The target is a response regulator transcription factor from Burkholderiales, and the sequence used here may be just one domain of it.

Target sequence: MPPAYRIAVVESDDLMRQLIVQWLAEAGHTVTVAQPGTLAGLQVDLVIANVSSPRSAAPLVRRLKALQHVPLIVLSARLGRGQGTSAPLIGQLGAAAVLPKPFTHGELMQAVETAMG

The site is a helix and the strand beside it, along with the stretch that follows the strand. The binder is a 124-residue nanobody.

Starting design: QVQLVESGGGLVQAGGSLRLSCAASRRTSGLIAMAWFRQAPGKEREFVAKIFWLTGYITYGDSVKGRFTISRDKGKNTVYLQMDSLKPEDTAVYYCAAEVLEPSPGVEVEYNYWGQGTQVTVSS

Here is the predicted structure of the unmutated complex.
């Protein structure tokens, strides 16, 4: 019996958001689509959030961690392509994982399992 | 904003078959899944079948596995429920439902559009 989690998803790209939501829901999770401004009031077990700007990655991670005291998975096409501040820096800020785009269904599920450990 | 219209209900003898259809009024941006539920008099609404719109992944309620088949036609914005080997206990109002991502963040993804229902009656 795999556990079901309450997961907040912060992703502005319509197609990527729809796909992430569908994959998480297929696995039995309860999903809420959120923005950083609406995150603080949610009762969730995990936050999955896209970081679209390498320059703003650290402030965003700190903000999300302050708003929710649960594991954070960071999605990014740009942090994995030579930002130099990739997974190690994001990990130092407290993200449970960085998942480079593009990613597969299995990679997303593995990131969730690892984050919820 | 999305209207769901069920059809195909009726009276059938036990062991028979029916096919339900549910048409969405238009192509719906943000459509996550469509599903069938049913409610018999005096009972709680029961999950029947679900199909995820983009991926085609399917789940069934335990009571209908092996007898019912859900499918979709994306071009017609329509979901179907083929009901075979019908039993009197399948008698219920069948509702179509959709999970559509709303533009308002912070709302849990769940069935937020419902049809009016179609009656299925299985006589012994």
């Amino acid at each position: 019996m795999p556990p079901a989690y309450r997961i907040a998803v912060v992703e502005s790209d319509d197609l990527m958001r729809q796909l992430i939501v569908q994959w998480l829901a297929e696995a039995g999770h309860t999903v809420t689509v959120a923005q950083p401004g609406t995150l603080a009031g949610l009762q969730v077990d995990l936050v999955i959030a896209n970081v679209s700007s390498p320059r703003s990655a650290a402030p965003l991670v700190r903000r999300l961690k302050a708003l929710q005291h649960v594991p954070l998975i960071v999605l990014s096409a740009r942090l994995g392509r030579g930002q130099g501040t990739s997974a190690p820096l994001i990990g130092q800020l407290g993200a449970a994982a960085v998942l480079p785009k593009p990613f597969t269904h299995g990679e997303l599920m593995q990131a969730v399992e690892t984050a919820m450990g | 904003q999305v209207q769901l219209v069920e059809s195909g209900g009726g009276l059938v003898q036990a062991g028979g078959s029916l096919r339900l259809s549910c048409a969405a009024s238009r192509r719906t941006s943000g459509l996550i899944a469509m599903a069938w539920f049913r409610q018999a008099p005096g009972k709680e609404r029961e999950f029947v079948a679900k199909i995820f719109w983009l991926t085609g992944y399917i789940t069934y309620g335990d009571s209908v596995k092996g007898r019912f088949t859900i499918s979709r036609d994306k071009g017609k914005n329509t979901v179907y429920l083929q009901m075979d080997s019908l039993k009197p206990e399948d008698t219920a109002v069948y509702y179509c439902a959709a999970e559509v991502l709303e533009p308002s963040p912070g709302v849990e993804v769940e069935y937020n559009y419902w049809g009016q229902g179609t009656q299925v009656t299985v006589s012994s």

Residues are numbered sequentially along each chain, with no antibody scheme. The nanobody's CDR1 and CDR2 meet the target's helix between Gln18 and Glu26, while CDR3 reaches from that helix to the strand around Val31 and Val33. Every structure and binding verdict here comes from computation, with no experiment behind it. Each variant is built on the baseline, the best design so far, and compared with it.

## Phe52→Lys and Leu54→Phe

The predicted outcome of Phe52→Lys with Leu54→Phe is a loss of affinity. In the baseline, the binder's Phe52 lies against the target's Gln22, Ala25 and Glu26. Its neighbor Leu54 touches Leu19 and Gln22 and makes a backbone hydrogen bond to the latter. The variant has no reliable modelled position on the target. Lysine could in principle pair with Glu26, but it gives up a broad, flat face, and a ring at 54 may be too bulky.

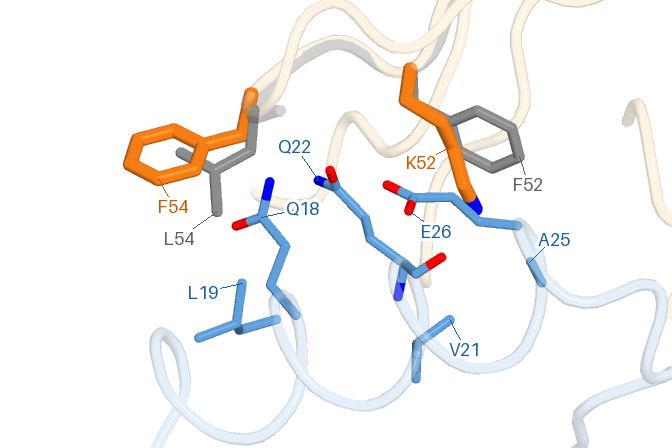
Phe52→Lys and Leu54→Phe overlaid on the baseline pose, with old side chains in gray, new ones in orange and target residues, including Leu19, Gln22 and Glu26, in blue. Here and below, any dashes link polar atoms that lie close in one sampled model; the text counts only contacts that most of the models share.

## Ile32→Leu and Pro105→Ala

Predicted binding after Ile32→Leu and Pro105→Ala is tentatively reduced. The binder's Ile32 rests on the target's Gln18 and Val21, and Pro105 on Ala34 and Gln35. With both replaced, the model cannot place the nanobody with confidence. Leucine branches farther from the backbone than isoleucine, and alanine lacks proline's stiffening ring, so either could loosen the fit.

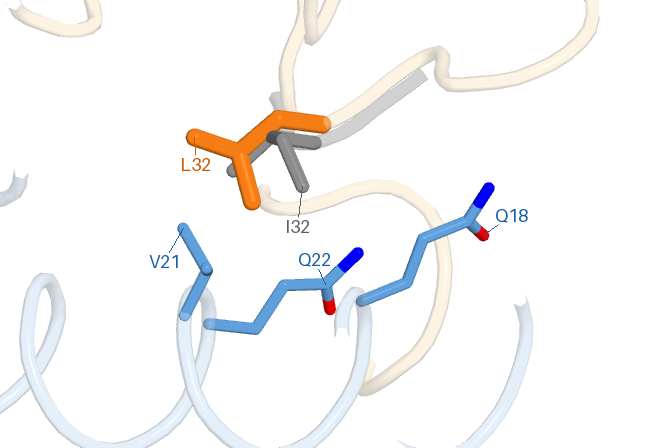
Ile32→Leu beside the target's Gln18, Val21 and Gln22.

## Leu31→Phe and Phe52→Trp

Leu31→Phe with Phe52→Trp probably makes a worse binder, according to the prediction. The binder's Leu31 makes a backbone hydrogen bond to the target's Gln18, and Phe52 covers the helix around Ala25. The variant's docking is uncertain. Both side chains grow and may crowd the helix, though the pair does not show which matters.

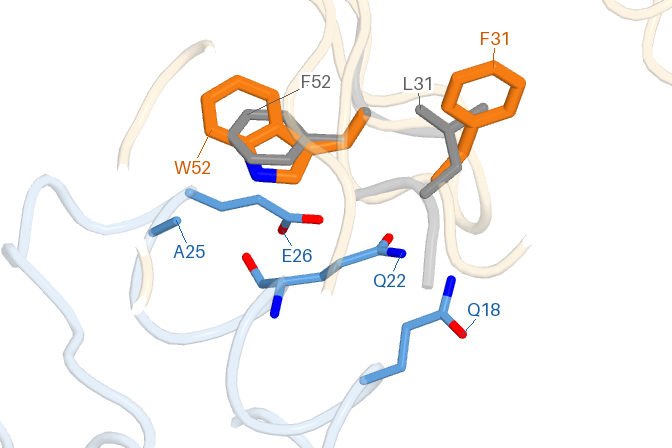
Leu31→Phe and Phe52→Trp overlaid on the baseline pose, with the target's Gln18, Gln22, Ala25 and Glu26.

## Ile32→Val and Tyr57→His

With Ile32→Val and Tyr57→His in place, the modelled nanobody plausibly binds worse. No dependable complex emerges. Valine offers one carbon fewer to the target's Gln18 and Val21, and histidine puts a smaller, more polar ring where the binder's Tyr57 leans on Glu26. Lost contact area at either spot could be responsible.

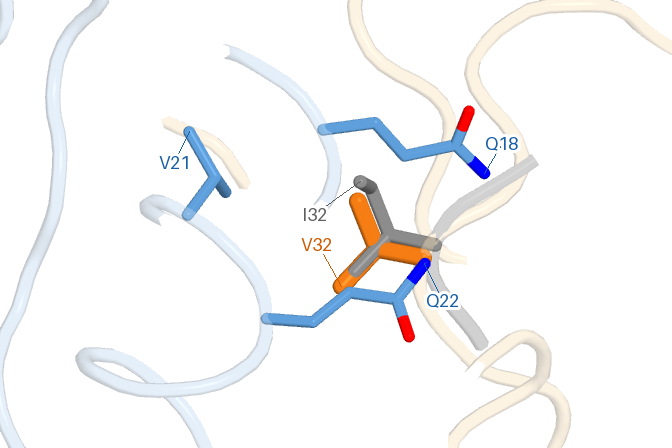
Ile32→Val with the target's Gln18, Val21 and Gln22.

## Glu99→Leu and Val109→Glu

For Glu99→Leu with Val109→Glu, the prediction is a loss of affinity. The binder's Glu99 has no lasting contact with the target. Val109, however, nestles against the target's Val21 and Val31 and pairs backbone to backbone with Val31. The variant finds no convincing placement. A charge between those valines is the likelier problem, but this pair cannot establish it.

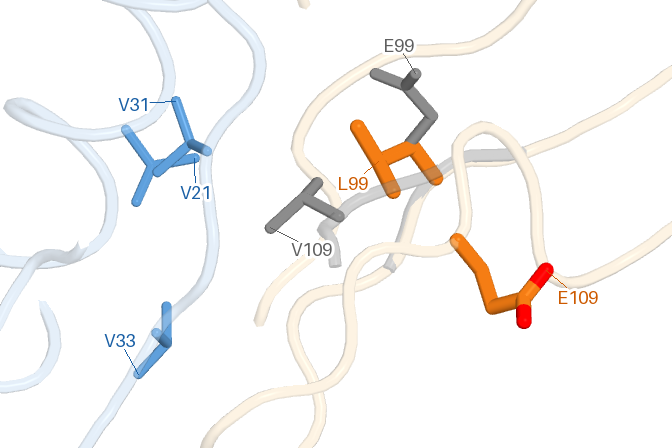
Glu99→Leu and Val109→Glu overlaid on the baseline pose, near the target's Val21, Val31 and Val33.

## Leu54→Thr

Computed binding after Leu54→Thr is tentatively reduced, and the binding position becomes uncertain. Threonine could still make the backbone hydrogen bond to the target's Gln22, but it is shorter and more polar than leucine. This single substitution suggests that the nonpolar reach toward the target's Leu19 matters.

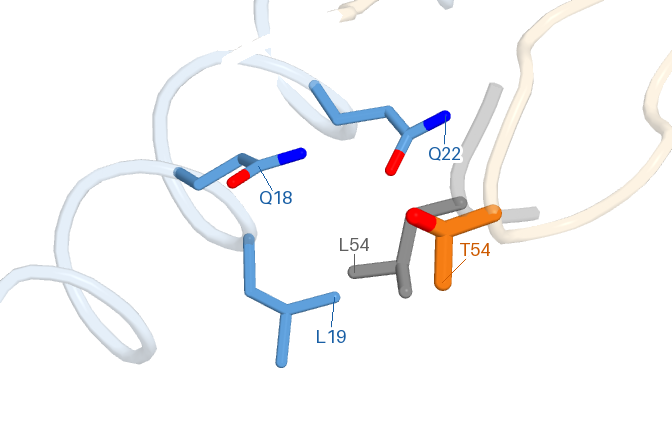
Leu54→Thr next to the target's Gln18, Leu19 and Gln22.

## Leu31→Tyr and Tyr57→Leu

Leu31→Tyr with Tyr57→Leu probably gives a weaker binder in the model, which settles on no trustworthy arrangement. Position 31, whose backbone bonds to the target's Gln18, again receives a ring, while position 57 loses the ring that lies against Glu26. Either could hurt. The starting design remains the baseline.

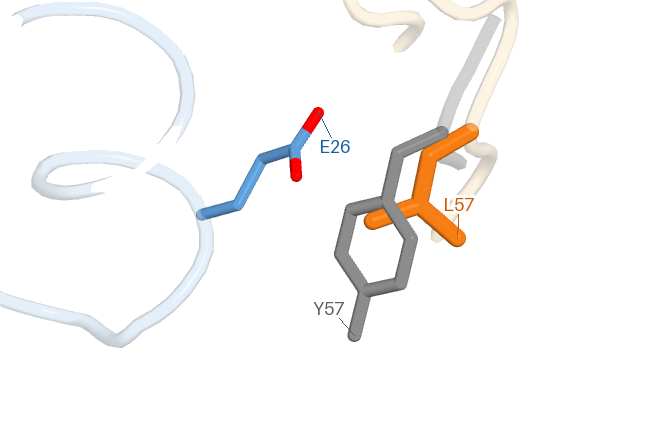
Tyr57→Leu beside the target's Glu26.

## Leu101→Ile and Glu102→Pro

With Leu101→Ile and Glu102→Pro in place, the nanobody plausibly binds better, by prediction. The binder's Ile101 keeps leucine's contacts with the target's Gln18 and Val21 and adds Val33. Position 102 makes no lasting contact before or after. Along the loop, Pro105 gains the target's Thr38, while Val109 loses its packing against Val31.

Isoleucine may fit the nonpolar patch better, and proline may brace CDR3, so the credit stays shared. Both enter the baseline.

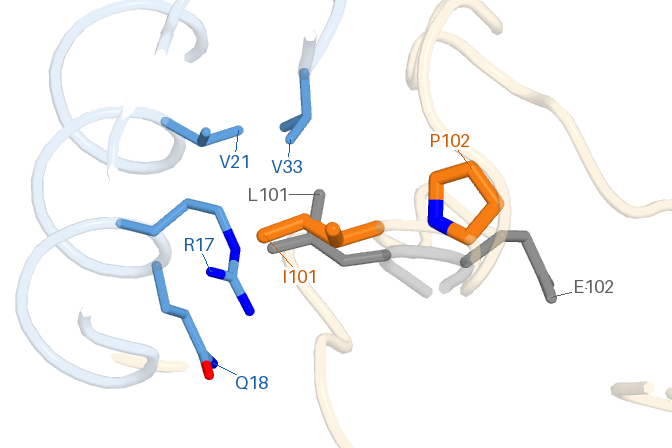
Leu101→Ile and Glu102→Pro with the target's Arg17, Gln18, Val21 and Val33.

## Ile101→Tyr and Val109→Arg

The predicted outcome of Ile101→Tyr with Val109→Arg is a large loss of affinity. In the baseline, both binder residues press on the target's Val21, and Ile101 also reaches Gln18 and Val33. The variant cannot be docked reliably. A bulky ring and a long, charged chain both seem ill suited to a patch that compact nonpolar residues fill.

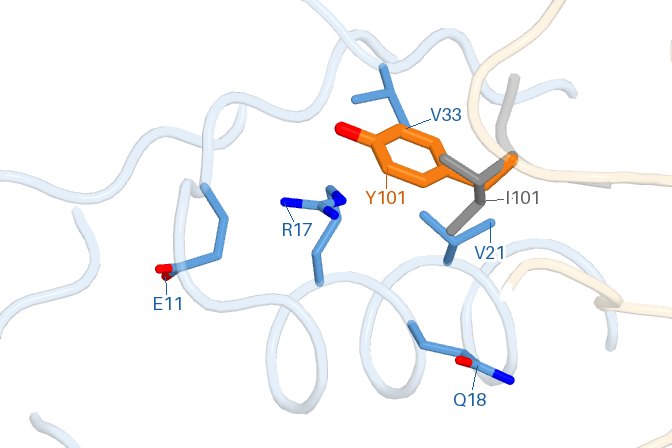
Ile101→Tyr overlaid on the baseline pose, with target residues including Gln18, Val21 and Val33.

## Glu99→Met

Predicted binding after Glu99→Met is greatly improved, tentatively. The binder's Glu99 only grazes the target's Ala25, and methionine has no persistent target contact, so direct contacts do not explain the gain. Elsewhere, the binder's Thr55 now rests against Glu26 and Val109 regains its packing with Val31.

Removing a negative charge at the edge of the interface may ease burial or help CDR3 settle. Leucine also removed that charge earlier, but Val109→Glu could have masked any benefit. Met99 joins the baseline.

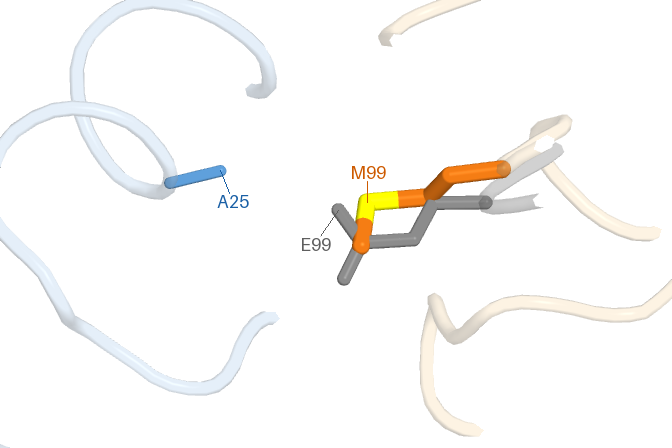
Glu99→Met near the target's Ala25.

## Tyr57→Phe and Ile58→Lys

Tyr57→Phe with Ile58→Lys is probably a neutral change in the model. Phenylalanine lies against the target's Glu26 just as tyrosine does, suggesting that the hydroxyl is dispensable. The binder's position 58 makes no regular contact with either side chain. Neither substitution is carried forward from this variant.

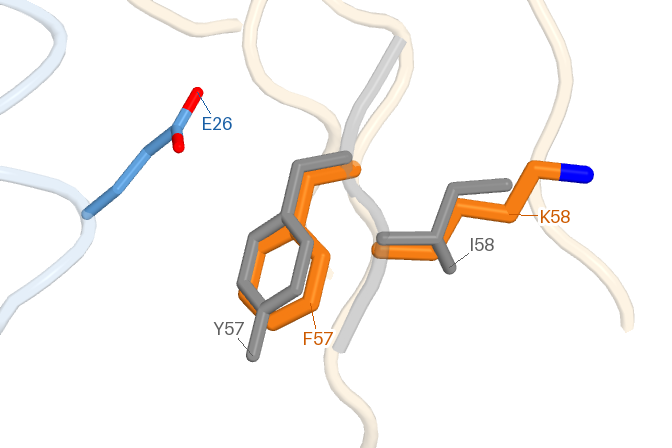
Tyr57→Phe and Ile58→Lys with the target's Glu26.

## Trp53→Tyr and Pro105→Val

With Trp53→Tyr and Pro105→Val in place, the nanobody is expected, plausibly, to bind worse. The binder's Trp53 brushes the target's Gln22, and tyrosine only brushes Gln18 and Gln22. Val105 keeps proline's contacts with Gln35 and Thr38 but lets go of Ala34. The packing of Thr55 against Glu26 and Val109 against Val31 also disappears. These scattered losses suggest a shift in how the loops sit, which either substitution could cause.

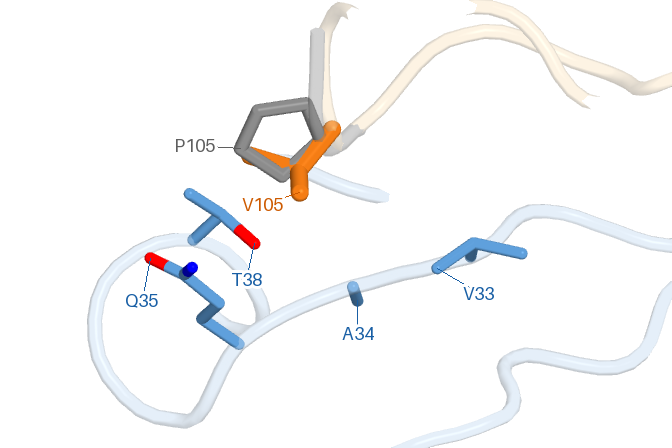
Pro105→Val alongside the target's Val33, Ala34, Gln35 and Thr38.

## Tyr57→Phe and Tyr111→Phe

For Tyr57→Phe with Tyr111→Phe, the predicted outcome is a gain of affinity. The binder's ring at 57 stays against the target's Glu26, and position 111 has no sustained target contact either way, so the contacts leave the gain unexplained. The earlier neutral pair containing Phe57 hints at a role for Phe111, but neither is tested alone. Both go into the baseline.

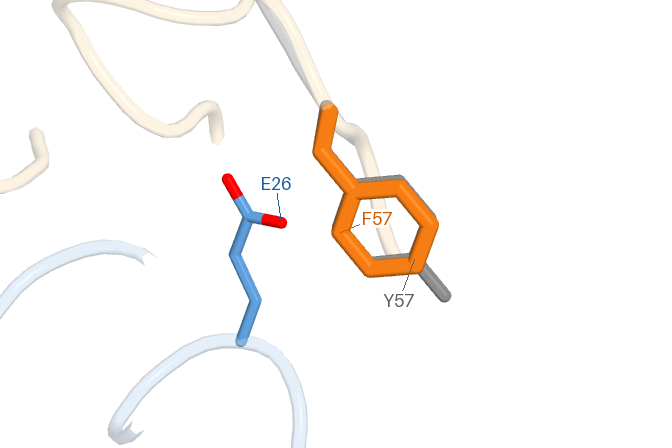
Tyr57→Phe against the target's Glu26.

## Val109→Lys

Modelled binding after Val109→Lys is sharply reduced, tentatively. The baseline valine fits against the target's Val21 and Val31, with its backbone bonded to Val31. Lysine alone is enough to leave the complex without a credible arrangement. Together with the glutamate and arginine variants, this suggests that a long, charged side chain of either sign is unwelcome here.

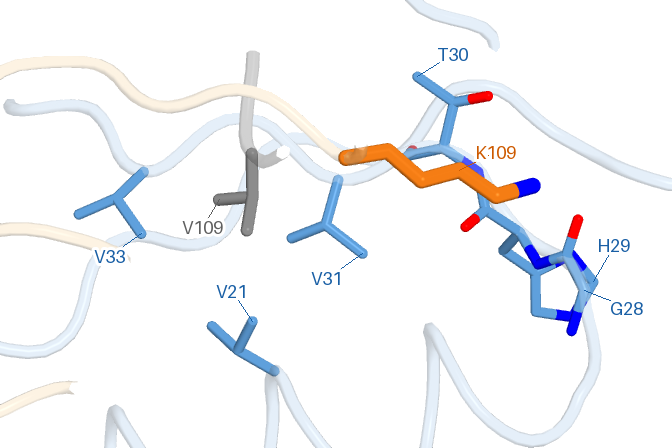
Val109→Lys overlaid on the baseline pose, with target residues including Val21, Thr30, Val31 and Val33.

## Gly106→Gln

Gly106→Gln probably makes a worse binder, as computed. Glutamine preserves the backbone pairing with the target's Val33 and adds contacts with Thr38 and Leu42. However, the binder's Pro105 loses Ala34, Thr55 loses its packing against Glu26, and Trp53 loses a backbone hydrogen bond to Gln22. Making room for a side chain may nudge the whole nanobody, costing more than the new contacts return.

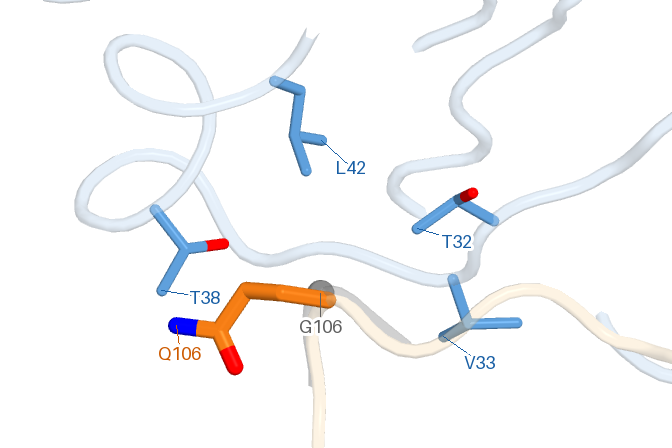
Gly106→Gln with the target's Thr32, Val33, Thr38 and Leu42.

## What this target wants

The best design carries Tyr57→Phe, Glu99→Met, Leu101→Ile, Glu102→Pro and Tyr111→Phe. It is predicted to bind far better than the start, with a confidently modelled interface.

Final design: QVQLVESGGGLVQAGGSLRLSCAASRRTSGLIAMAWFRQAPGKEREFVAKIFWLTGFITYGDSVKGRFTISRDKGKNTVYLQMDSLKPEDTAVYYCAAMVIPPSPGVEVEFNYWGQGTQVTVSS

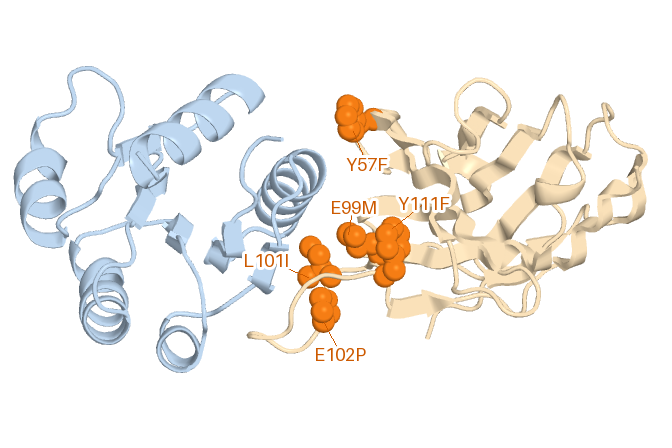
The final complex, with the target in pale blue, the binder in pale orange and side chains that differ from the start as orange spheres.

At the target's Val21, Val31 and Val33, the predictions favor compact nonpolar side chains, supplied by the binder's Ile101 and Val109. They also favor keeping Gly106 and Pro105 where CDR3 runs along the strand, with the backbones of Gly106 and Val109 bonded to Val33 and Val31.

On the helix, the favored design has leucine at 54 against the target's Leu19 and phenylalanines at 52 and 57 against Glu26. Hydrogen bonds run from the binder's Leu31 to Gln18, from Trp53 and Leu54 to Gln22, and from Thr55 to Glu26. Ile32 covers Gln18, Val21 and Gln22. The evidence for keeping Leu31, Ile32, Phe52, Trp53 and Pro105 is less direct, since they are only ever changed in pairs.

Away from direct contact, the predictions favor methionine over glutamate at 99, with Pro102 and Phe111 supported only alongside their partner substitutions. They argue against a charge at 109, a short polar residue at 54, and added bulk at 106, even when it brings new contacts.